Client: The target is the S23 ribosomal protein from Bacteroidota.

Target sequence: MKRFEDLEVYQKAFEFSIKIYKITSSKIFDSNIKNQIQRAVLSIPLNIAEGFELQSNKQFVKFLYISKGSSGEVRSLLRICERLEYLESKNVQELIIESENISKQLSKFINYLKRSEIY

Starting minibinder sequence: QEERSPPSPVQVRALVEVLREAGLSEEEIASVLEEIAKNASGPKAAAWLRRLAESGDPEIVAIVLLLLRRQ

Predicted complex (target, then binder):
């Protein structure tokens, strides 16, 4: 039986969370923005893990939608960080692409689960 | 959302792992959990810590014990 750690989308969300945590901690962001983006990015892997462990495709999909919403929140906060000049545009562009790829993987996985006979 | 439920034991396990990979010490990780507890009401924080201690996950239990010793 697979574990949530074996899911590619979990692994990508996990690595993305580490990257965001390190970048935001090292750049000495405004405390409010730093806390918001760190909370949002952590929500992505945490809800993948929670949904997986419920062993119900319907429940898993609900948690995956929460993760997808959080990936959008991260993108919005990254654009704010760019406009406030906390992060350089080149770095923000790379992080936004990574967040968009995670969102696409979540959507593909959600659609797969919704079409499953067990859903 | 301000009134989010505190993270479940499964979510705490994943959170701890991210923080370890980000380079936080066990003490720093315990401090993160302490902040989560402070943001909850006293009875909710106590119930949450009890759920974590009773999770059966030795890593979570160890962090909870470290947090309680800091009190």
């Amino acid at each position: 039986m697979k574990r949530f750690e074996d899911l590619e989308v979990y692994q990508k969300a996990f690595e993305f969370s580490i990257k965001i945590y390190k970048i935001t901690s090292s750049k000495i962001f405004d405390s409010n923005i730093k806390n918001q983006i760190q909370r949002a990015v952590l929500s992505i892997p945490l809800n993948i893990a929670e949904g997986f462990e419920l062993q119900s495709n319907k429940q898993f999909v609900k948690f995956l939608y929460i993760s997808k919403g959080s990936s959008g929140e991260v993108r919005s906060l990254l654009r704010i960080c760019e406009r406030l000049e906390y992060l350089e545009s080149k770095n923000v562009q790379e992080l936004i692409i990574e967040s968009e790829n995670i969102s696409k993987q979540l959507s593909k996985f959600i659609n797969y689960l919704k079409r499953s006979e067990i859903y | 959302q301000e009134e989010r439920s505190p993270p479940s034991p499964v979510q705490v396990r994943a959170l701890v792992e991210v923080l370890r990979e980000a380079g936080l010490s066990e003490e720093e990780i315990a401090s993160v959990l302490e902040e989560i507890a402070k943001n909850a009401s006293g009875p909710k924080a106590a119930a949450w810590l009890r759920r974590l201690a009773e999770s059966g996950d030795p890593e979570i239990v160890a962090i909870v014990l470290l947090l309680l010793r800091r009190q």

Consultant: Every structure and binding outcome here comes from prediction, not measurement.

Client: In the first trial, does the V18I variant show enhanced affinity over the starting design?

Consultant: Yes, predicted affinity is enhanced. V18, in the binder's first helix, rests against target F14, S17, I18 and L42. Isoleucine keeps F14 and L42 and trades the other contacts for target P45. Its extra carbon may fill this largely hydrophobic patch better. The V18I design becomes the baseline.

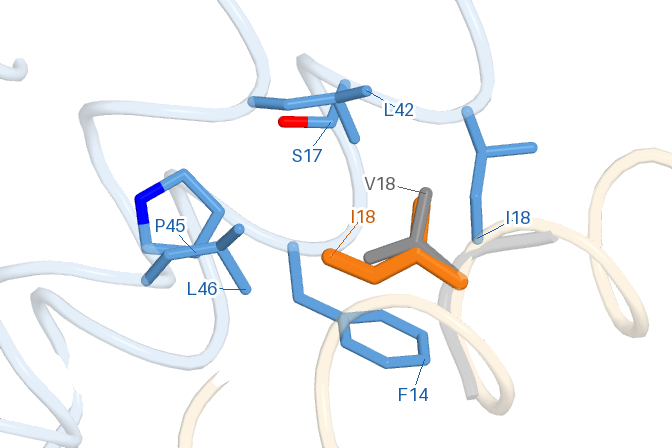
V18I beside target F14, S17, I18, L42 and P45, with the old side chain gray, the new one orange and target residues blue. Each close-up shows one of several predicted models, with close polar atoms joined by dashes; the description keeps to bonds found in a majority of the models.

Client: Say whether V10K raises binding.

Consultant: It doesn't; it lowers predicted binding sharply. V10, early in the first helix, sits against target F4, A49 and E53. The lysine variant cannot be placed reliably on the target, so its contacts are unknown. A long, charged side chain may fit poorly where compact valine sat.

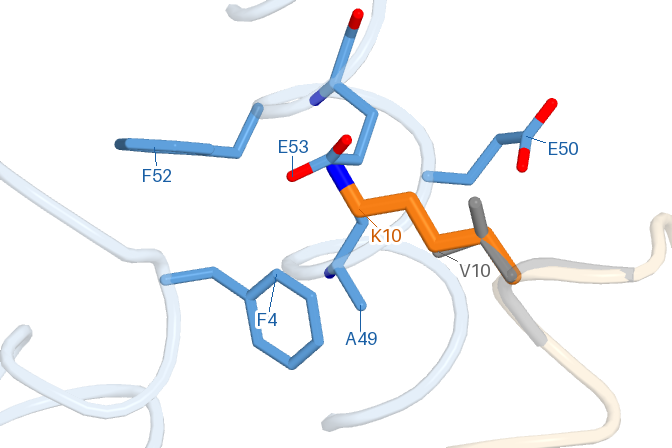
V10K, laid onto the earlier design's pose, near target F4, A49, E50 and E53.

Client: Would R13M/E17F likely compromise the binder's hold on the target?

Consultant: Yes, the predicted hold is much weaker. Both positions are in the first helix. R13 only grazes target F4, and methionine finds no lasting contact. E17 lies against target F14, as does phenylalanine, which also removes a negative charge near target E5. These contacts don't explain the loss, and neither mutation can be blamed alone.

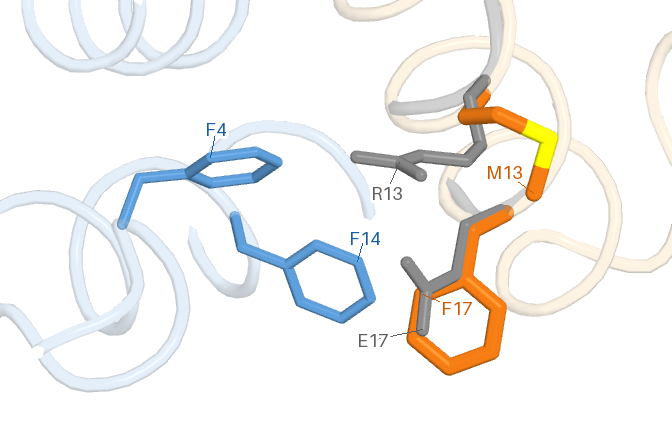
R13M/E17F with target F4 and F14.

Client: Describe the change in predicted affinity resulting from R4K/R13V.

Consultant: Predicted affinity falls. R4, in the binder's opening loop, leans on target R39 despite their shared positive charge. Lysine keeps the like charge nearby but loses the packing. Valine at 13 gives up the light touch on target F4, and binder E17 is no longer near target E5. Lost packing may be the cost, though the two mutations aren't separated.

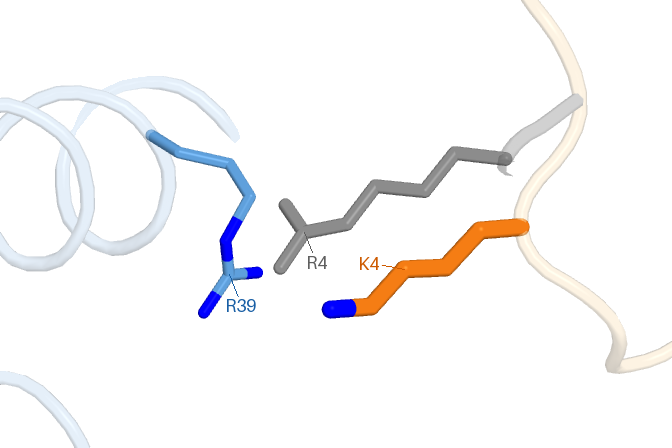
R4K next to target R39.

Client: Does the L15I/L24I variant retain less affinity than the baseline?

Consultant: Yes, it is predicted to retain far less. Position 15, in the first helix, still meets target L42 and L46, and position 24, in the following loop, still meets target Y21. The unchanged partners leave the drop unexplained. Isoleucine branches closer to the backbone than leucine, which could spoil the fit at either site.

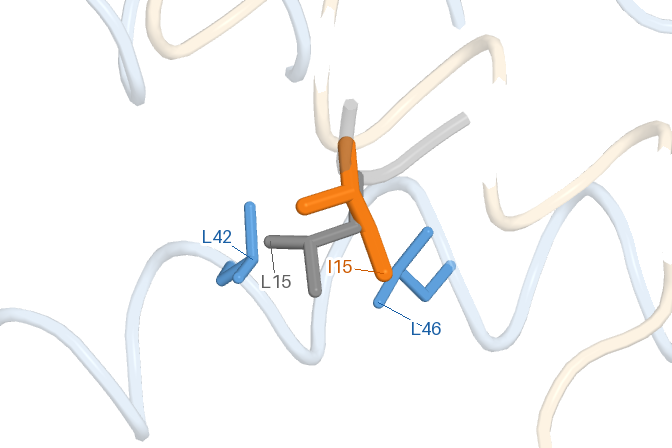
L15I with target L42 and L46.

Client: Does V10L/L15M enhance affinity over the baseline?

Consultant: No, modelled affinity is diminished. Leucine at 10 keeps target F4, A49 and E53, and methionine at 15 keeps target L42 and L46. Elsewhere, binder A22 picks up target I18, and binder E17 no longer sits near target E5. Nothing there looks harmful, so perhaps one or both longer side chains fit less neatly.

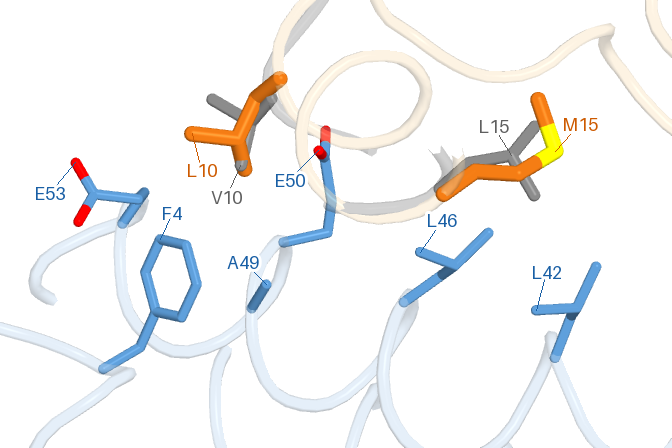
V10L/L15M among target F4, L42, L46, A49 and E53.

Client: Say whether I18L raises binding.

Consultant: It doesn't; computed binding drops. The binder's isoleucine touches target F14, L42 and P45. Leucine loses P45 and touches target F14, S17, I18 and L42, just as the original valine did. Since leucine and isoleucine are the same size, shape appears to matter here. The baseline keeps isoleucine.

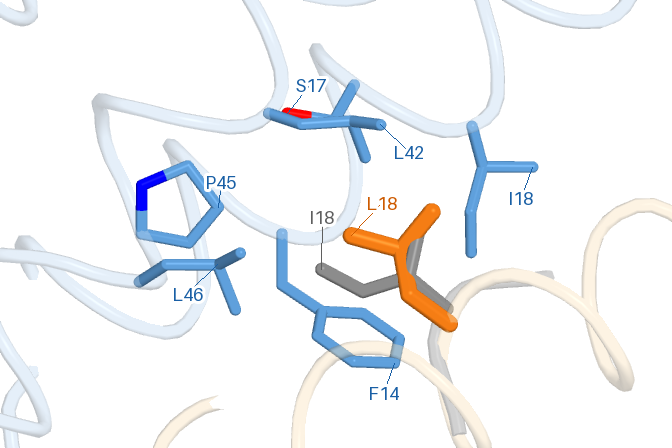
I18L surrounded by target F14, S17, I18, L42 and P45.

Client: Would R4S/V10R be likely to loosen the binder's hold?

Consultant: Yes, it is expected to loosen it severely. In the baseline, R4 lies against target R39, and V10 against target F4, A49 and E53. The variant has no trustworthy bound arrangement to compare. The resemblance to V10K suggests trouble with a long, charged residue at 10, but R4S may contribute.

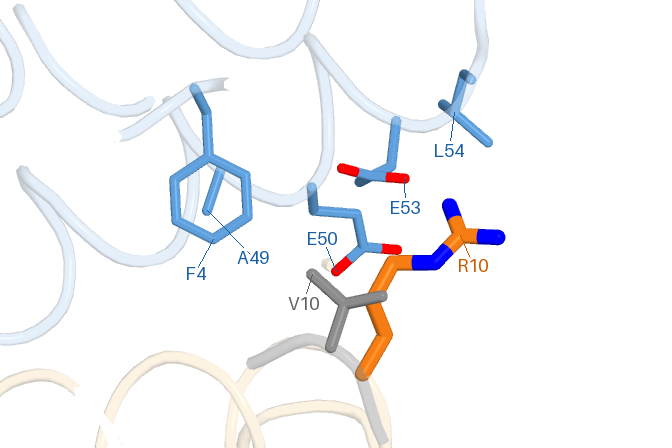
V10R near target F4, A49, E50 and E53.

Client: How does predicted affinity change with E21K?

Consultant: Predicted affinity holds about steady. E21, late in the first helix, rests on target F14 and I18, and lysine does too. Binder E17 also ceases to be near target E5. The contact at 21 probably uses the side chain's carbon stretch more than its charged tip. The baseline keeps E21.

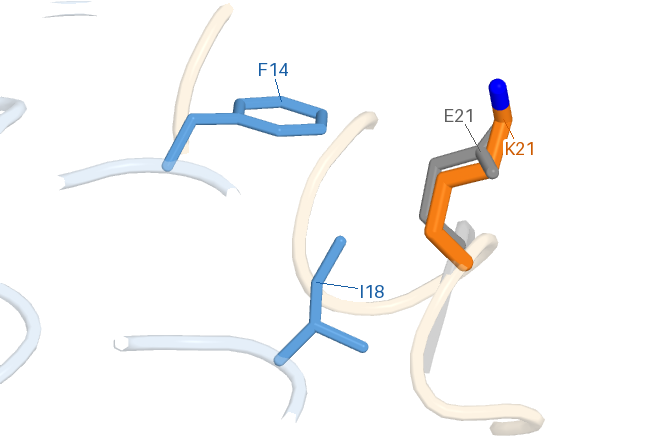
E21K alongside target F14 and I18.

Client: Does the L19A variant retain less affinity than the baseline?

Consultant: Yes, far less in the prediction. L19, in the first helix, presses against target Y21, while alanine makes no stable target contact. Binder A22 gains a contact with target I18, which doesn't compensate. This single mutation suggests that covering the tyrosine ring takes a sizeable hydrophobic side chain at 19.

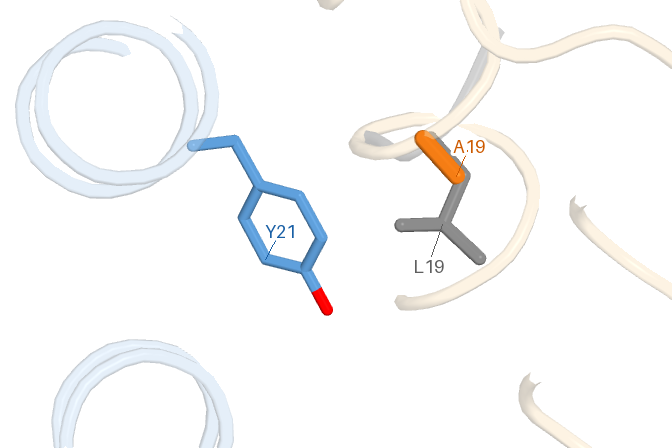
L19A opposite target Y21.

Client: Does the A14V/L66E variant show enhanced affinity over the baseline?

Consultant: Yes, computed affinity is enhanced. A14, in the first helix, only brushes target Y10 and L46, whereas valine nestles against target F4, Y10, F14 and L46. Binder L15 loses target L46, and binder E17 is no longer close to target E5. Position 66, in the fourth helix, has no lasting target contact before or after. Valine filling an aromatic-lined space is the likelier cause, although the trial doesn't isolate it. Both mutations join V18I in the baseline.

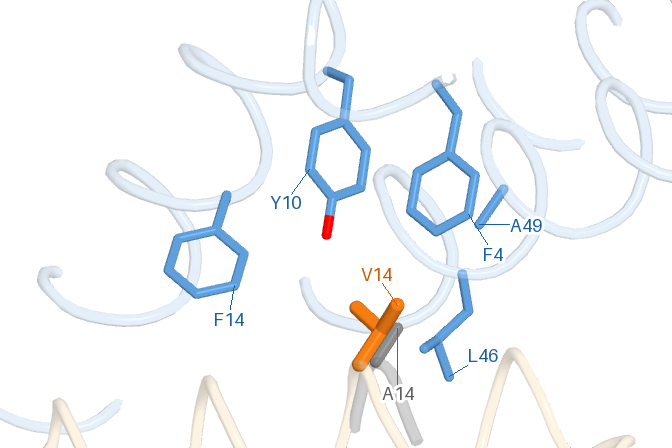
A14V among target F4, Y10, F14 and L46.

Client: Say whether S8T/V10R raises binding.

Consultant: It doesn't; it lowers modelled binding. S8, in the opening loop, hydrogen-bonds to target E50, and threonine keeps that bond while adding packing. Arginine at 10 retains valine's contacts with target F4 and E53 and forms a salt bridge to E50. The added contacts don't account for a loss; accommodating the bulk may cost more than they return.

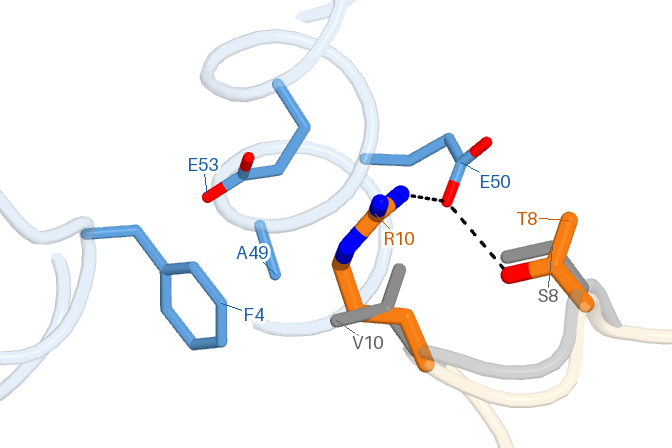
S8T/V10R with target F4, A49, E50 and E53.

Client: Would I36Y likely compromise the hold on the target?

Consultant: Unlikely; the predicted hold stays about the same. I36, in the second helix, has no consistent target partner. Tyrosine reaches target R39, lying against it and forming a hydrogen bond. Such a bond may gain little because both groups could otherwise bond to water. The mutation is not kept.

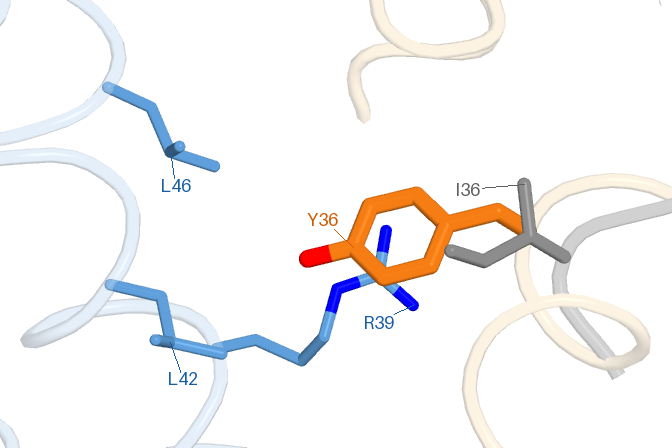
I36Y near target R39, L42 and L46.

Client: Describe the change in predicted affinity from V10R alone.

Consultant: Predicted affinity falls. Arginine again keeps target F4 and E53 and bridges to target E50, so the loss needs no help from S8T. Immobilizing a long side chain and stripping water from its charge may outweigh the salt bridge. V10 stays.

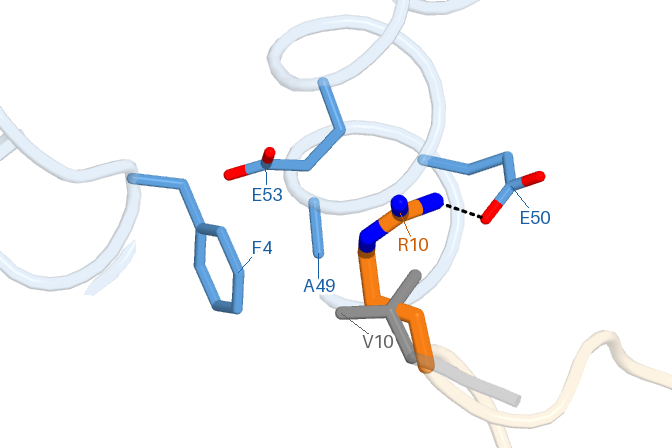
V10R beside target F4, A49, E50 and E53.

Client: Does the S31G/E35K variant retain less affinity than the baseline?

Consultant: No, it is predicted to retain about the same. Both positions lie in the second helix and make no persistent target contact in either form, which probably explains why a glycine and a charge reversal are tolerated. Neither is carried forward.

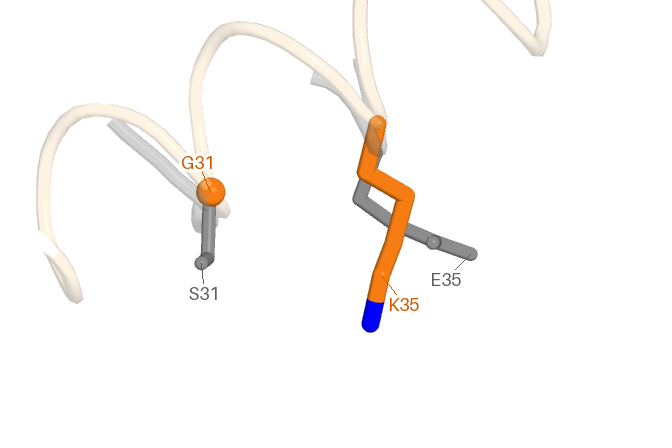
S31G/E35K, with no target residue close enough to be drawn.

Client: Does V10R/E21K enhance affinity over the baseline?

Consultant: No, predicted affinity is greatly diminished. Arginine keeps target F4 and E53 and adds the salt bridge to target E50, while lysine keeps target F14 and I18. The drop exceeds that of V10R alone, even though E21K was neutral on an earlier baseline. The contacts don't show why.

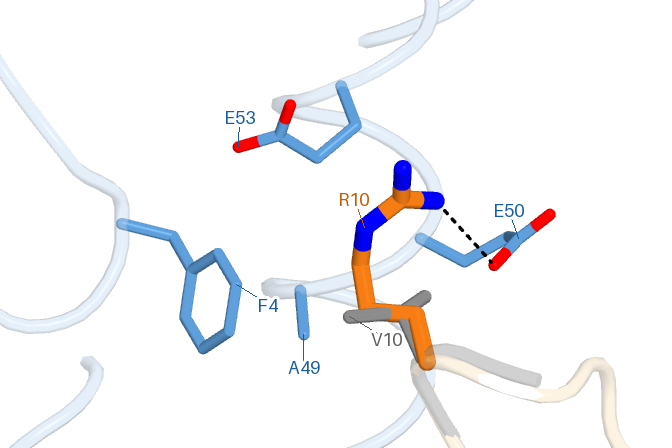
V10R with target F4, A49, E50 and E53.

Client: Which design is best overall?

Consultant: The one carrying A14V/V18I/L66E. Its predicted binding is far better than the starting design's, and its interface is modelled with confidence.

Final sequence: QEERSPPSPVQVRVLVEILREAGLSEEEIASVLEEIAKNASGPKAAAWLRRLAESGDPEIVAIVLELLRRQ

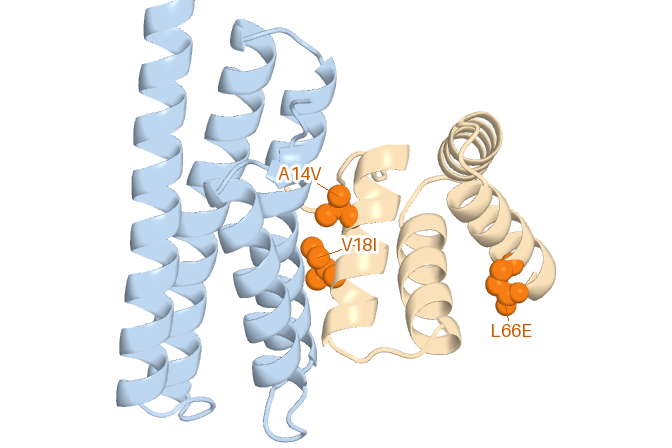
The whole final complex, with the target pale blue, the binder pale orange and the A14V/V18I/L66E side chains as orange spheres.

Client: What does this target want from a binder?

Consultant: The predictions favor a closely fitted hydrophobic face on the binder's first helix. At its center, valine at 14 meets target F4, Y10, F14 and L46, and isoleucine at 18, preferred over valine and leucine, meets target F14, S17, I18, L42 and P45. Compact valine suits position 10, against target F4 and E53. Leucine at 19 covers target Y21, along with binder A22 and L24, while binder L15 rests on target L42.

Polar residues complete the modelled interface. Binder S8 hydrogen-bonds to target E50, binder Q11 bonds to the backbone of target L46, and binder E17 and E21 lie against target F14. Position 21 accepts lysine as a lone mutation.

The predictions argue against lysine or arginine at 10, even with a salt bridge on offer, and against shrinking 19 to alanine. They also favor leaving binder R4, R13, L15, E17 and L24 alone, though that evidence comes only from paired mutations. The changes tried in the second helix make little difference, even when they add a hydrogen bond.